Mutating a nanobody against a FabZ family dehydratase

The target is a 3-hydroxyacyl-ACP dehydratase FabZ family protein from Crossiella equi: MRGRVRLVSATEKDGGGGTAVATMRVAEDEPVFAGHYPNFPIFPGVCLIDAADQSARAVSAERNQVLRAVEKARFLGAVLPGDDLEITLDWTRQDNTWRYSAAVRSPRGEAAKIQLRYTEEPGQ

The starting nanobody, numbered sequentially rather than by an antibody scheme, is: EVQLVESGGGLVQAGGSLRLSCAASGSISGVKFMGWYRQAPGKQRVVVASIMGNGVTIYSNSVKGRFTISRDNAKNTVYLQMNSLKPEDTAVYYCWLLDPSYRQYWGQGTQVTVSS

This is the structural model for those sequences.
């Protein structure tokens, strides 16, 4: 995926939770569109999961977090070449577990709702 | 360039099981996602199950609890164990892979037919 998420804002709360907004441009020349059999290119849902994971990692860069599960993934609308995506994160912490809820929006509205679970591991 | 070859499809009665295999022509240890899509007659190709490079699995709601995806990096193979099969599972099943450069690769497909 040529486009990378860009963190716009983040607010952390006591107890390790928080909220954040990230953006991502879906470039028209993304490799995922090459060689595709449909005449109507659609950005794959698994790539939205990857974008959510990138966003969660952007707000957790100073923690050594490991993705353990994709707990929910609902794909509500298509994402097309050239779209600017807005990814809104809301996360909570319980002990060594971090859960992120990601809402992905395209210019046409809500595209996906994704829930990710991480655990923190010792450094290196 | 990666080639994917599916096997294990066939005709089975409802309630039965099948195991699909997908052999890759190269190493799969570095891929972003591997998985299975299916296409029923007259319908769009849709995801069934995916496995991420780190082993995390994702299932569509229609197969969760009945299908299990797994991978064997030594054999460059991904598997789909399909249990409690229903006529609605009748489709061509395609192996699919997303490489580290985010290029997609597709197998030629294997037919699964579930009779009532």
């Amino acid at each position: 995926m040529r486009g990378r998420v860009r963190l716009v804002s983040a607010t952390e709360k006591d107890g390790g939770g928080g909220t954040a907004v990230a953006t991502m441009r879906v470039a028209e020349d993304e490799p995922v569109f090459a060689g595709h059999y449909p005449n109507f290119p659609i950005f794959p849902g698994v790539c939205l999961i990857d974008a959510a994971d990138q966003s969660a990692r952007a707000v957790s860069a100073e923690r050594n977090q490991v993705l353990r599960a994709v707990e929910k993934a609902r794909f509500l609308g298509a994402v097309l070449p050239g779209d600017d995506l807005e990814i809104t994160l809301d996360w909570t912490r319980q002990d060594n577990t971090w859960r992120y809820s990601a809402a992905v929006r395209s210019p046409r509205g809500e595209a996906a709702k994704i829930q990710l679970r991480y655990t923190e591991e010792p450094g290196q | 360039e990666v080639q994917l070859v599916e096997s294990g499809g066939g005709l089975v009665q409802a309630g039965g099981s099948l195991r699909l295999s997908c052999a890759a022509s190269g190493s799969i240890s570095g891929v972003k996602f591997m998985g299975w899509y299916r296409q029923a007659p007259g319908k769009q190709r849709v995801v069934v199950a995916s496995i991420m490079g780190n082993g995390v699995t994702i299932y569509s709601n229609s197969v969760k609890g009945r299908f299990t995806i797994s991978r064997d990096n030594a054999k460059n193979t991904v598997y789909l164990q399909m249990n409690s099969l229903k006529p609605e599972d009748t489709a061509v099943y395609y192996c699919w892979l997303l490489d580290p450069s985010y290029r997609q690769y597709w197998g030629q497909g294997t037919q699964v037919t579930v009779s009532s």

All structures, and all gains or losses in binding, are computed rather than measured.

1. The first mutant is F33W + P100V. In the binder, F33 of CDR1 rests against target V46 and D50, while P100 of CDR3 has no stable contact. In silico, the pair should raise affinity, and it becomes the current lead. W33 keeps the old contacts, reaches target I49 and hydrogen-bonds to target D50. V100 stays off the target, so the larger ring and its NH are the likelier cause, though neither mutation is tested alone.

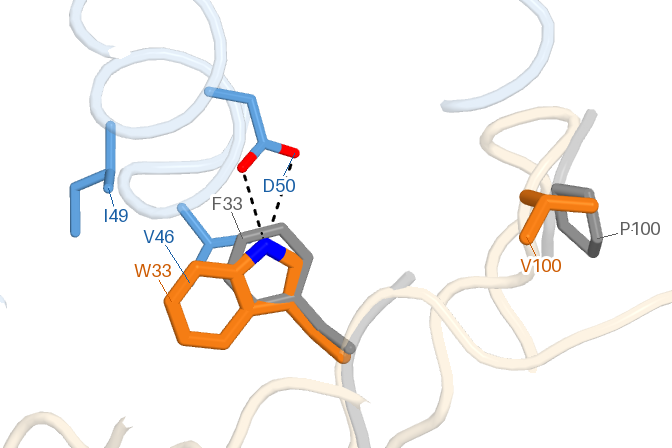
F33W + P100V near target V46, I49 and D50, with old side chains gray, new ones orange and target residues blue. Only one of the repeated predictions is pictured each time, with dashes for its possible hydrogen bonds; some don't hold up in repeat predictions, and the text doesn't count them.

2. V56E + I58V alters CDR2, where V56 lies along target L67, R68, A69 and V70, and I58 meets target I49 and V70. This mutant is predicted to fall far short of the current lead. No reliable binding mode emerges. Adding a charge and shortening a side chain may both be costly on this largely nonpolar patch.

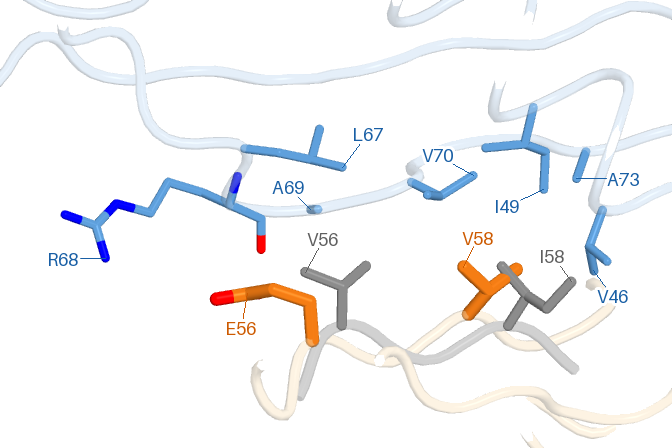
V56E + I58V with target I49 and L67 through V70.

3. I58T + R103Y changes the same isoleucine, along with a CDR3 arginine that only grazes target P31. Relative to the current lead, the modelled interaction is much weaker. T58 holds on to target V70 but loses I49, while Y103 settles against target P31. I suspect the smaller, more polar threonine gives up more than the tyrosine adds.

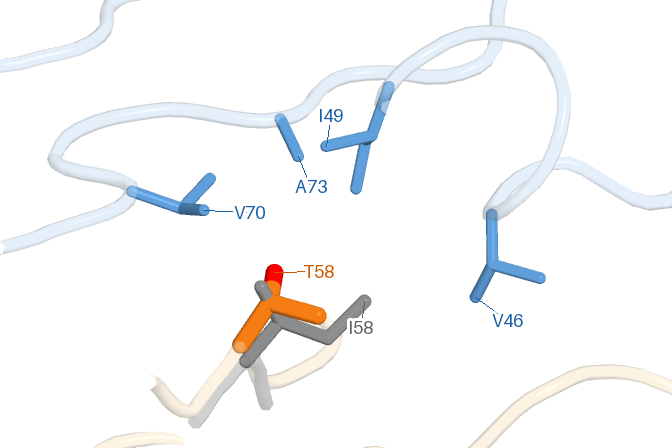
I58T with target V46, I49, V70 and A73.

4. V56L + Y102I pairs the CDR2 valine on target L67 through V70 with a CDR3 tyrosine. Y102 touches target M1, C47 and D50, hydrogen-bonds to that aspartate, and pairs backbone to backbone with target V32. Predicted binding is greatly weakened. L56 loses target V70. I102 keeps the backbone bond but leaves target C47 and D50, and binder K32 now touches the aspartate. The lost side-chain hydrogen bond is a plausible cost.

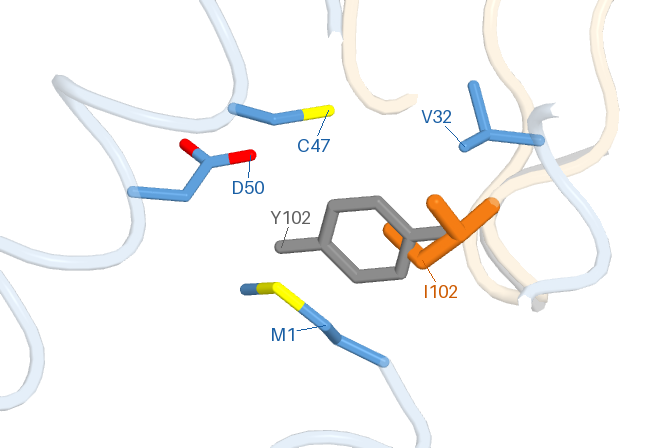
Y102I with target M1, V32, C47 and D50.

5. L98I + Y102S + R103L changes that tyrosine and its CDR3 neighbours: L98, which brushes target V32, V46 and C47, and R103, at the edge of target P31. In silico, affinity should drop sharply. The complex cannot be modelled with confidence. Serine keeps a hydroxyl, but is probably too short to put it where tyrosine does.

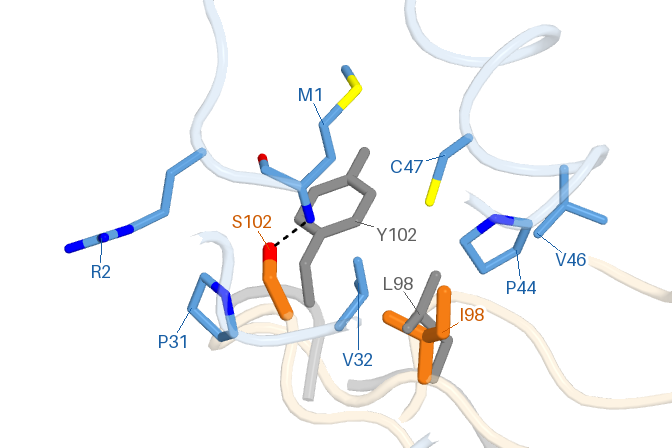
Y102S + L98I with target M1, P31, V32, V46 and C47.

6. L98W + Y102M + R103T revisits those positions, with Y102 bonded to target V32 and D50 and the other two in light contact. The mutant is expected to underperform the current lead badly. Again there is no dependable structure. Methionine cannot replace the hydroxyl and tryptophan may crowd the loop, but their effects cannot be separated.

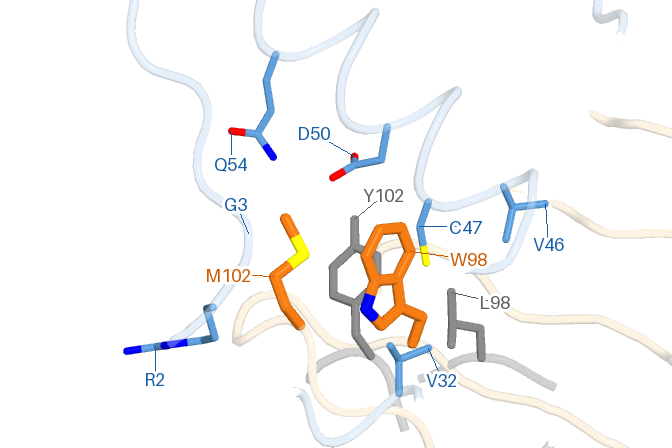
Y102M + L98W with target V32, V46, C47 and D50.

7. S101Q + Y102F + R103N removes the hydroxyl that Y102 offers target D50 and replaces the flanking residues, both of which skim target P31. Against the current lead, the predicted interaction is far weaker. The binder's placement is uncertain. The ring alone may be insufficient at position 102, although the flanking mutations could contribute.

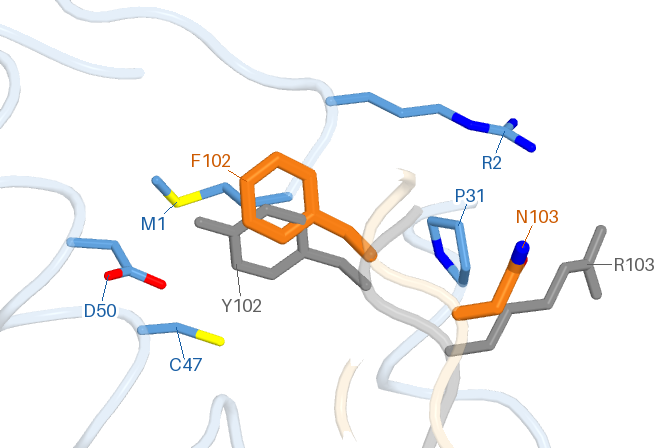
Y102F + R103N with target M1, P31, C47 and D50.

8. L98F + Y102F leaves those flanks intact and combines the same hydroxyl removal with a ring in place of the leucine near target V32, V46 and C47. Computed binding is severely weakened. No trustworthy complex results. The missing hydroxyl is what this mutant shares with the previous one, though added bulk at 98 could also matter.

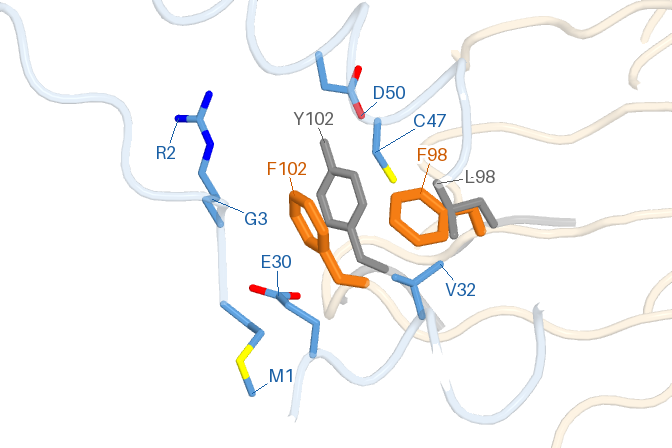
Y102F + L98F with target M1, V32, C47 and D50.

9. T57Y + Y102M + R103H changes a CDR2 threonine that grazes target V70, the tyrosine bonded to target D50, and the arginine beside target P31. In silico, this should lower affinity. Y57 remains peripheral, H103 rests on target P31, and binder M52 loses target L67. M102 preserves the backbone bond and contact with target M1 and C47, but not D50. Methionine may fill the space while leaving the polar role unmet.

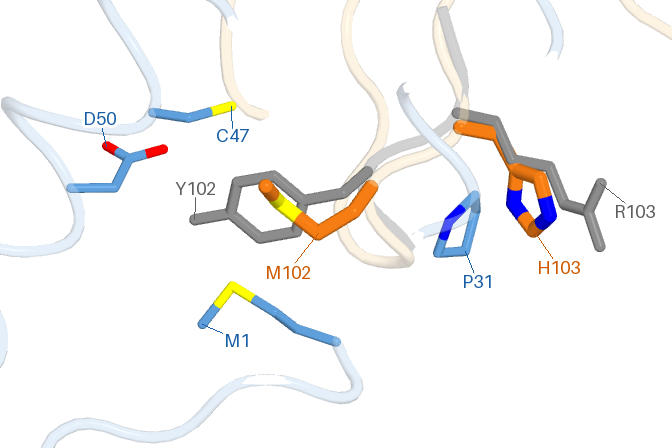
Y102M + R103H with target M1, P31, C47 and D50.

10. S29I + W33F + Q104I changes a CDR1 serine with no stable contact, reverts the tryptophan on target V46, I49 and D50, and replaces a CDR3 glutamine that touches target V32 and hydrogen-bonds to its backbone. It is predicted to outperform the current lead and takes its place. I104 gives up the hydrogen bond but spreads across target V32, G35 and H36. F33 loses target I49 and the hydrogen bond to D50, and I29 stays clear. Elsewhere, binder K32 forms a salt bridge with target D50, binder Y37 hydrogen-bonds to target H36, and binder L98 closes on target V32. Broader nonpolar packing and the salt bridge probably outweigh the lost bonds.

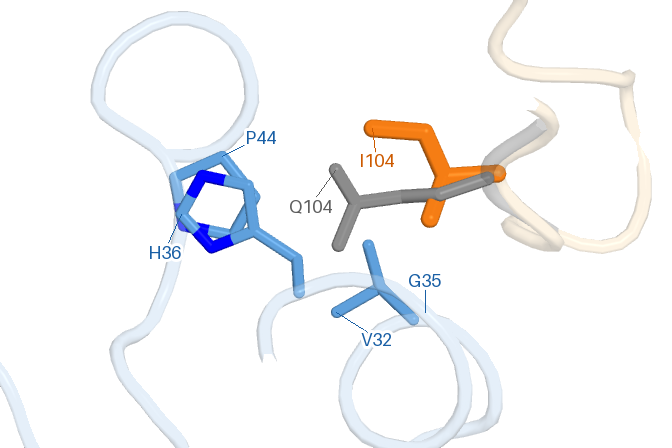
Q104I with target V32, G35, H36 and P44.

11. S101P + I104D replaces the serine skimming target P31 and the new isoleucine on target V32, G35 and H36. Relative to the current lead, the modelled interaction is weaker. P101 makes no lasting contact and D104 retains only target V32. Binder W96 gains target P44 and binder Y102 gains target V32 and F43, apparently without compensating. A short, charged side chain likely covers this patch poorly, and proline may constrain the loop.

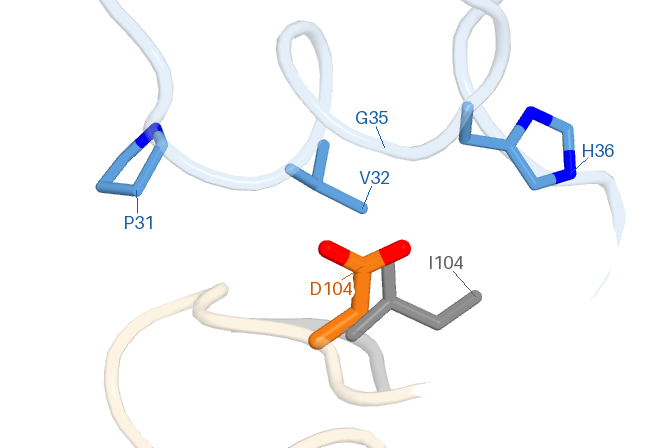
I104D with target P31, V32, G35 and H36.

12. F33L + Y102P removes the ring lying on target V46 and D50 and the tyrosine bonded to target V32 and D50. Predicted binding falls steeply. No convincing arrangement is found. Proline has neither a backbone NH nor a hydroxyl, so it could disrupt both of the tyrosine's bonds.

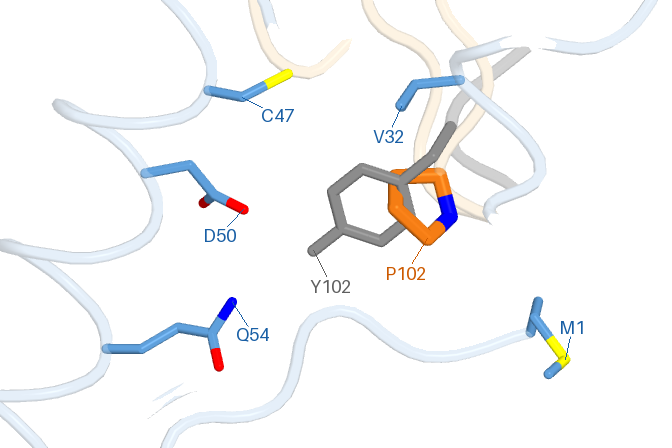
Y102P with target M1, V32, C47 and D50.

13. F33Y + Y102W enlarges the same two residues, both of which meet target D50. In silico, affinity should be much lower. Yet W102 keeps both hydrogen bonds and touches target R4, M24, E30, F43, C47 and D50. Y33 retains only target V46, and the binder loses its Y37 bond to target H36, L98 contact with target V32 and I104 contact with target G35. The larger rings may unseat their neighbours, so a bond to target D50 is apparently not enough.

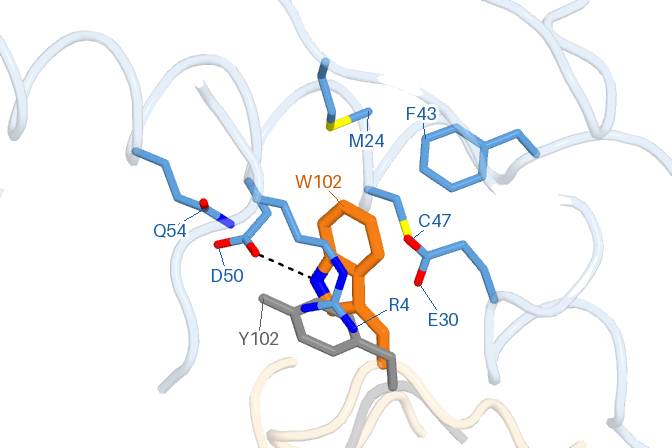
Y102W with target R4, M24, E30, F43, C47 and D50.

14. F33I + Y102G + R103S replaces those two rings, along with the arginine near target P31. The mutant is predicted to trail the current lead by a wide margin. The binder shifts: G102 bonds to the backbone of target M1 instead of V32, S103 bonds to target R2, and I33 keeps only target V46. Without the rings, the loops seem to lose their register on the target.

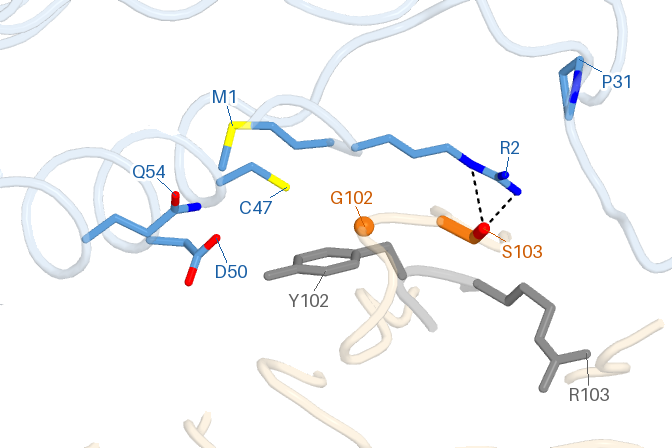
Y102G + R103S with target M1, R2, P31, C47 and D50.

15. S50Y + T57I + Y102V changes CDR2 residues that brush target V46 and V70, respectively, plus the tyrosine bonded to target V32 and D50. Compared with the current lead, the computed interaction is much weaker. Binder Y50 presses on target V46, I57 loses contact, and binder I58 leaves target I49. V102 keeps the backbone bond but not the bond to target D50, as with isoleucine earlier, which probably contributes.

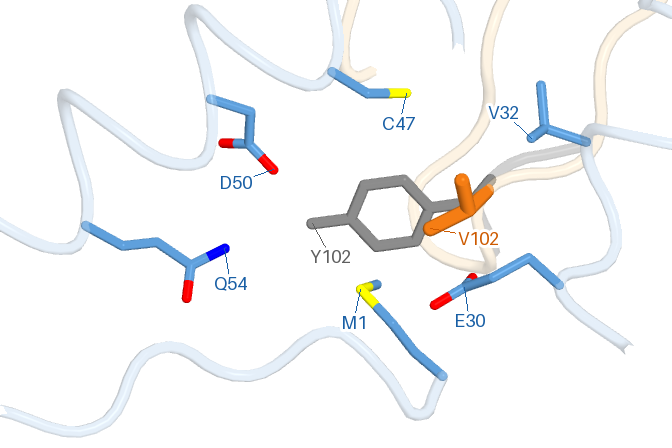
Y102V with target M1, V32, C47 and D50.

16. S50D + W96Y changes two binder residues facing target V46: the CDR2 serine grazes it and the CDR3 tryptophan packs against it. Predicted binding improves, making this the current lead. Binder D50 now sits against target V46, while Y96 makes only slight contact. An aspartate is an odd partner for valine, and the contacts do not explain the gain.

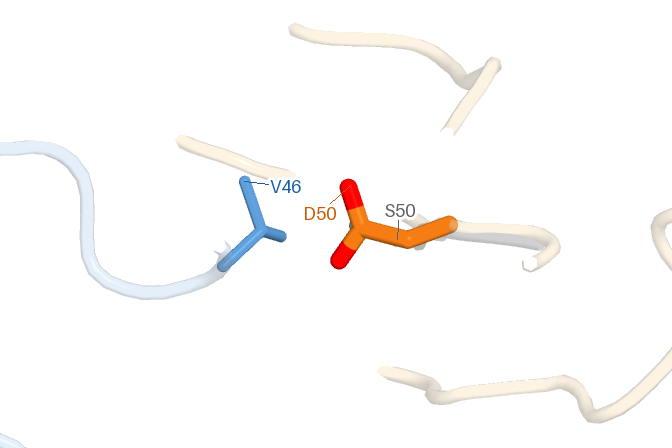
S50D with target V46.

17. D50Y + Y102F replaces the binder's new aspartate on target V46 and the tyrosine that touches and hydrogen-bonds to target D50. In silico, this should lower affinity substantially. Binder Y50 still meets target V46. F102 keeps the backbone bond and lies against target C47 and D50, but has no side-chain hydrogen bond. Binder F33 trades target D50 for I49, and binder L98 leaves target V32. Both the missing hydroxyl and bulk at binder position 50 may be responsible.

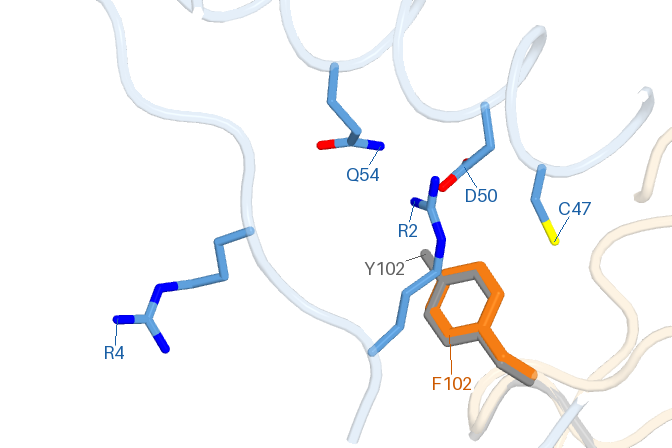
Y102F with target R2, R4, C47, D50 and Q54.

18. F33W + D50L changes the phenylalanine on target V46 and D50 and the binder aspartate on target V46. It is predicted to do far worse than the current lead. W33 again hydrogen-bonds to target D50, but the salt bridge from binder K32 disappears, as does the contact of binder L98 with target V32. L50 only skims target V46. Tryptophan was part of an earlier gain, so either it competes with K32 in this background or the leucine is at fault.

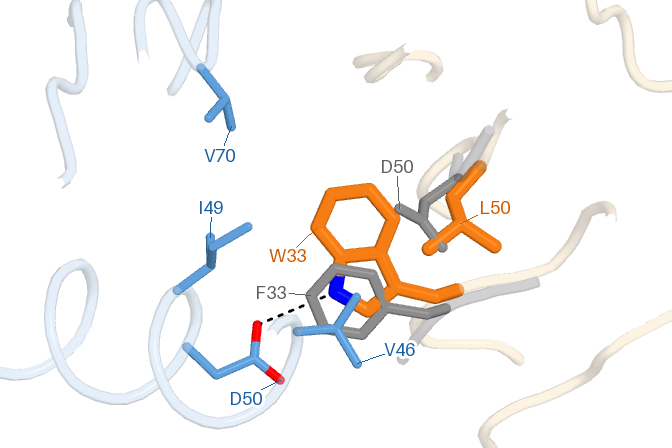
F33W + D50L with target V46, I49, D50 and V70.

The best design overall is mutant 16, which carries S29I + S50D + W96Y + P100V + Q104I. It has a confidently modelled interface and is predicted to bind far better than the starting nanobody: EVQLVESGGGLVQAGGSLRLSCAASGSIIGVKFMGWYRQAPGKQRVVVADIMGNGVTIYSNSVKGRFTISRDNAKNTVYLQMNSLKPEDTAVYYCYLLDVSYRIYWGQGTQVTVSS

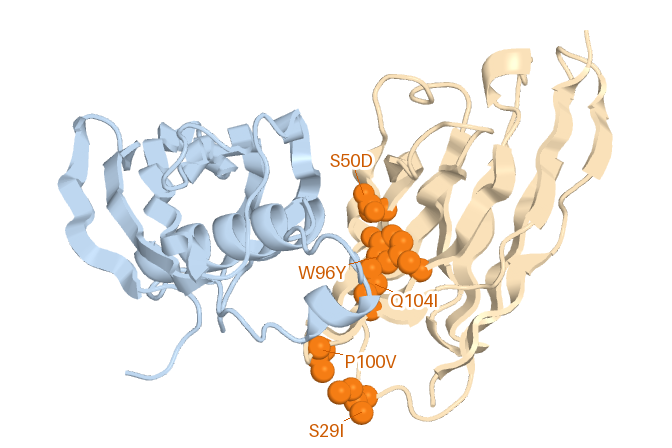
The final complex, with the target pale blue, the binder pale orange and side chains that differ from the start as orange spheres.

The predictions favor a binder built around target D50 and V32. Tyrosine at binder 102 links them, bonding to the aspartate through its side chain and to the valine through its backbone. Every mutant that replaces it fares worse, though each carries other mutations too. Binder K32 adds a salt bridge to target D50, and F33 covers that aspartate and target V46. Tryptophan at 33 appears to depend on context.

Around this centre, the models favor moderately sized nonpolar side chains: binder L98 on target V32, I104 across target V32, G35 and H36, and M52, V56 and I58 along target L67 through V70. Framework W106 rests on target Y37 and bonds to the backbone of target G35. At binder 50, aspartate accompanies a gain, whereas tyrosine and leucine appear only in losses. The predictions argue against acidic residues at binder 56 or 104, a smaller residue at 58, and extra bulk that adds local contacts while loosening the rest of the interface.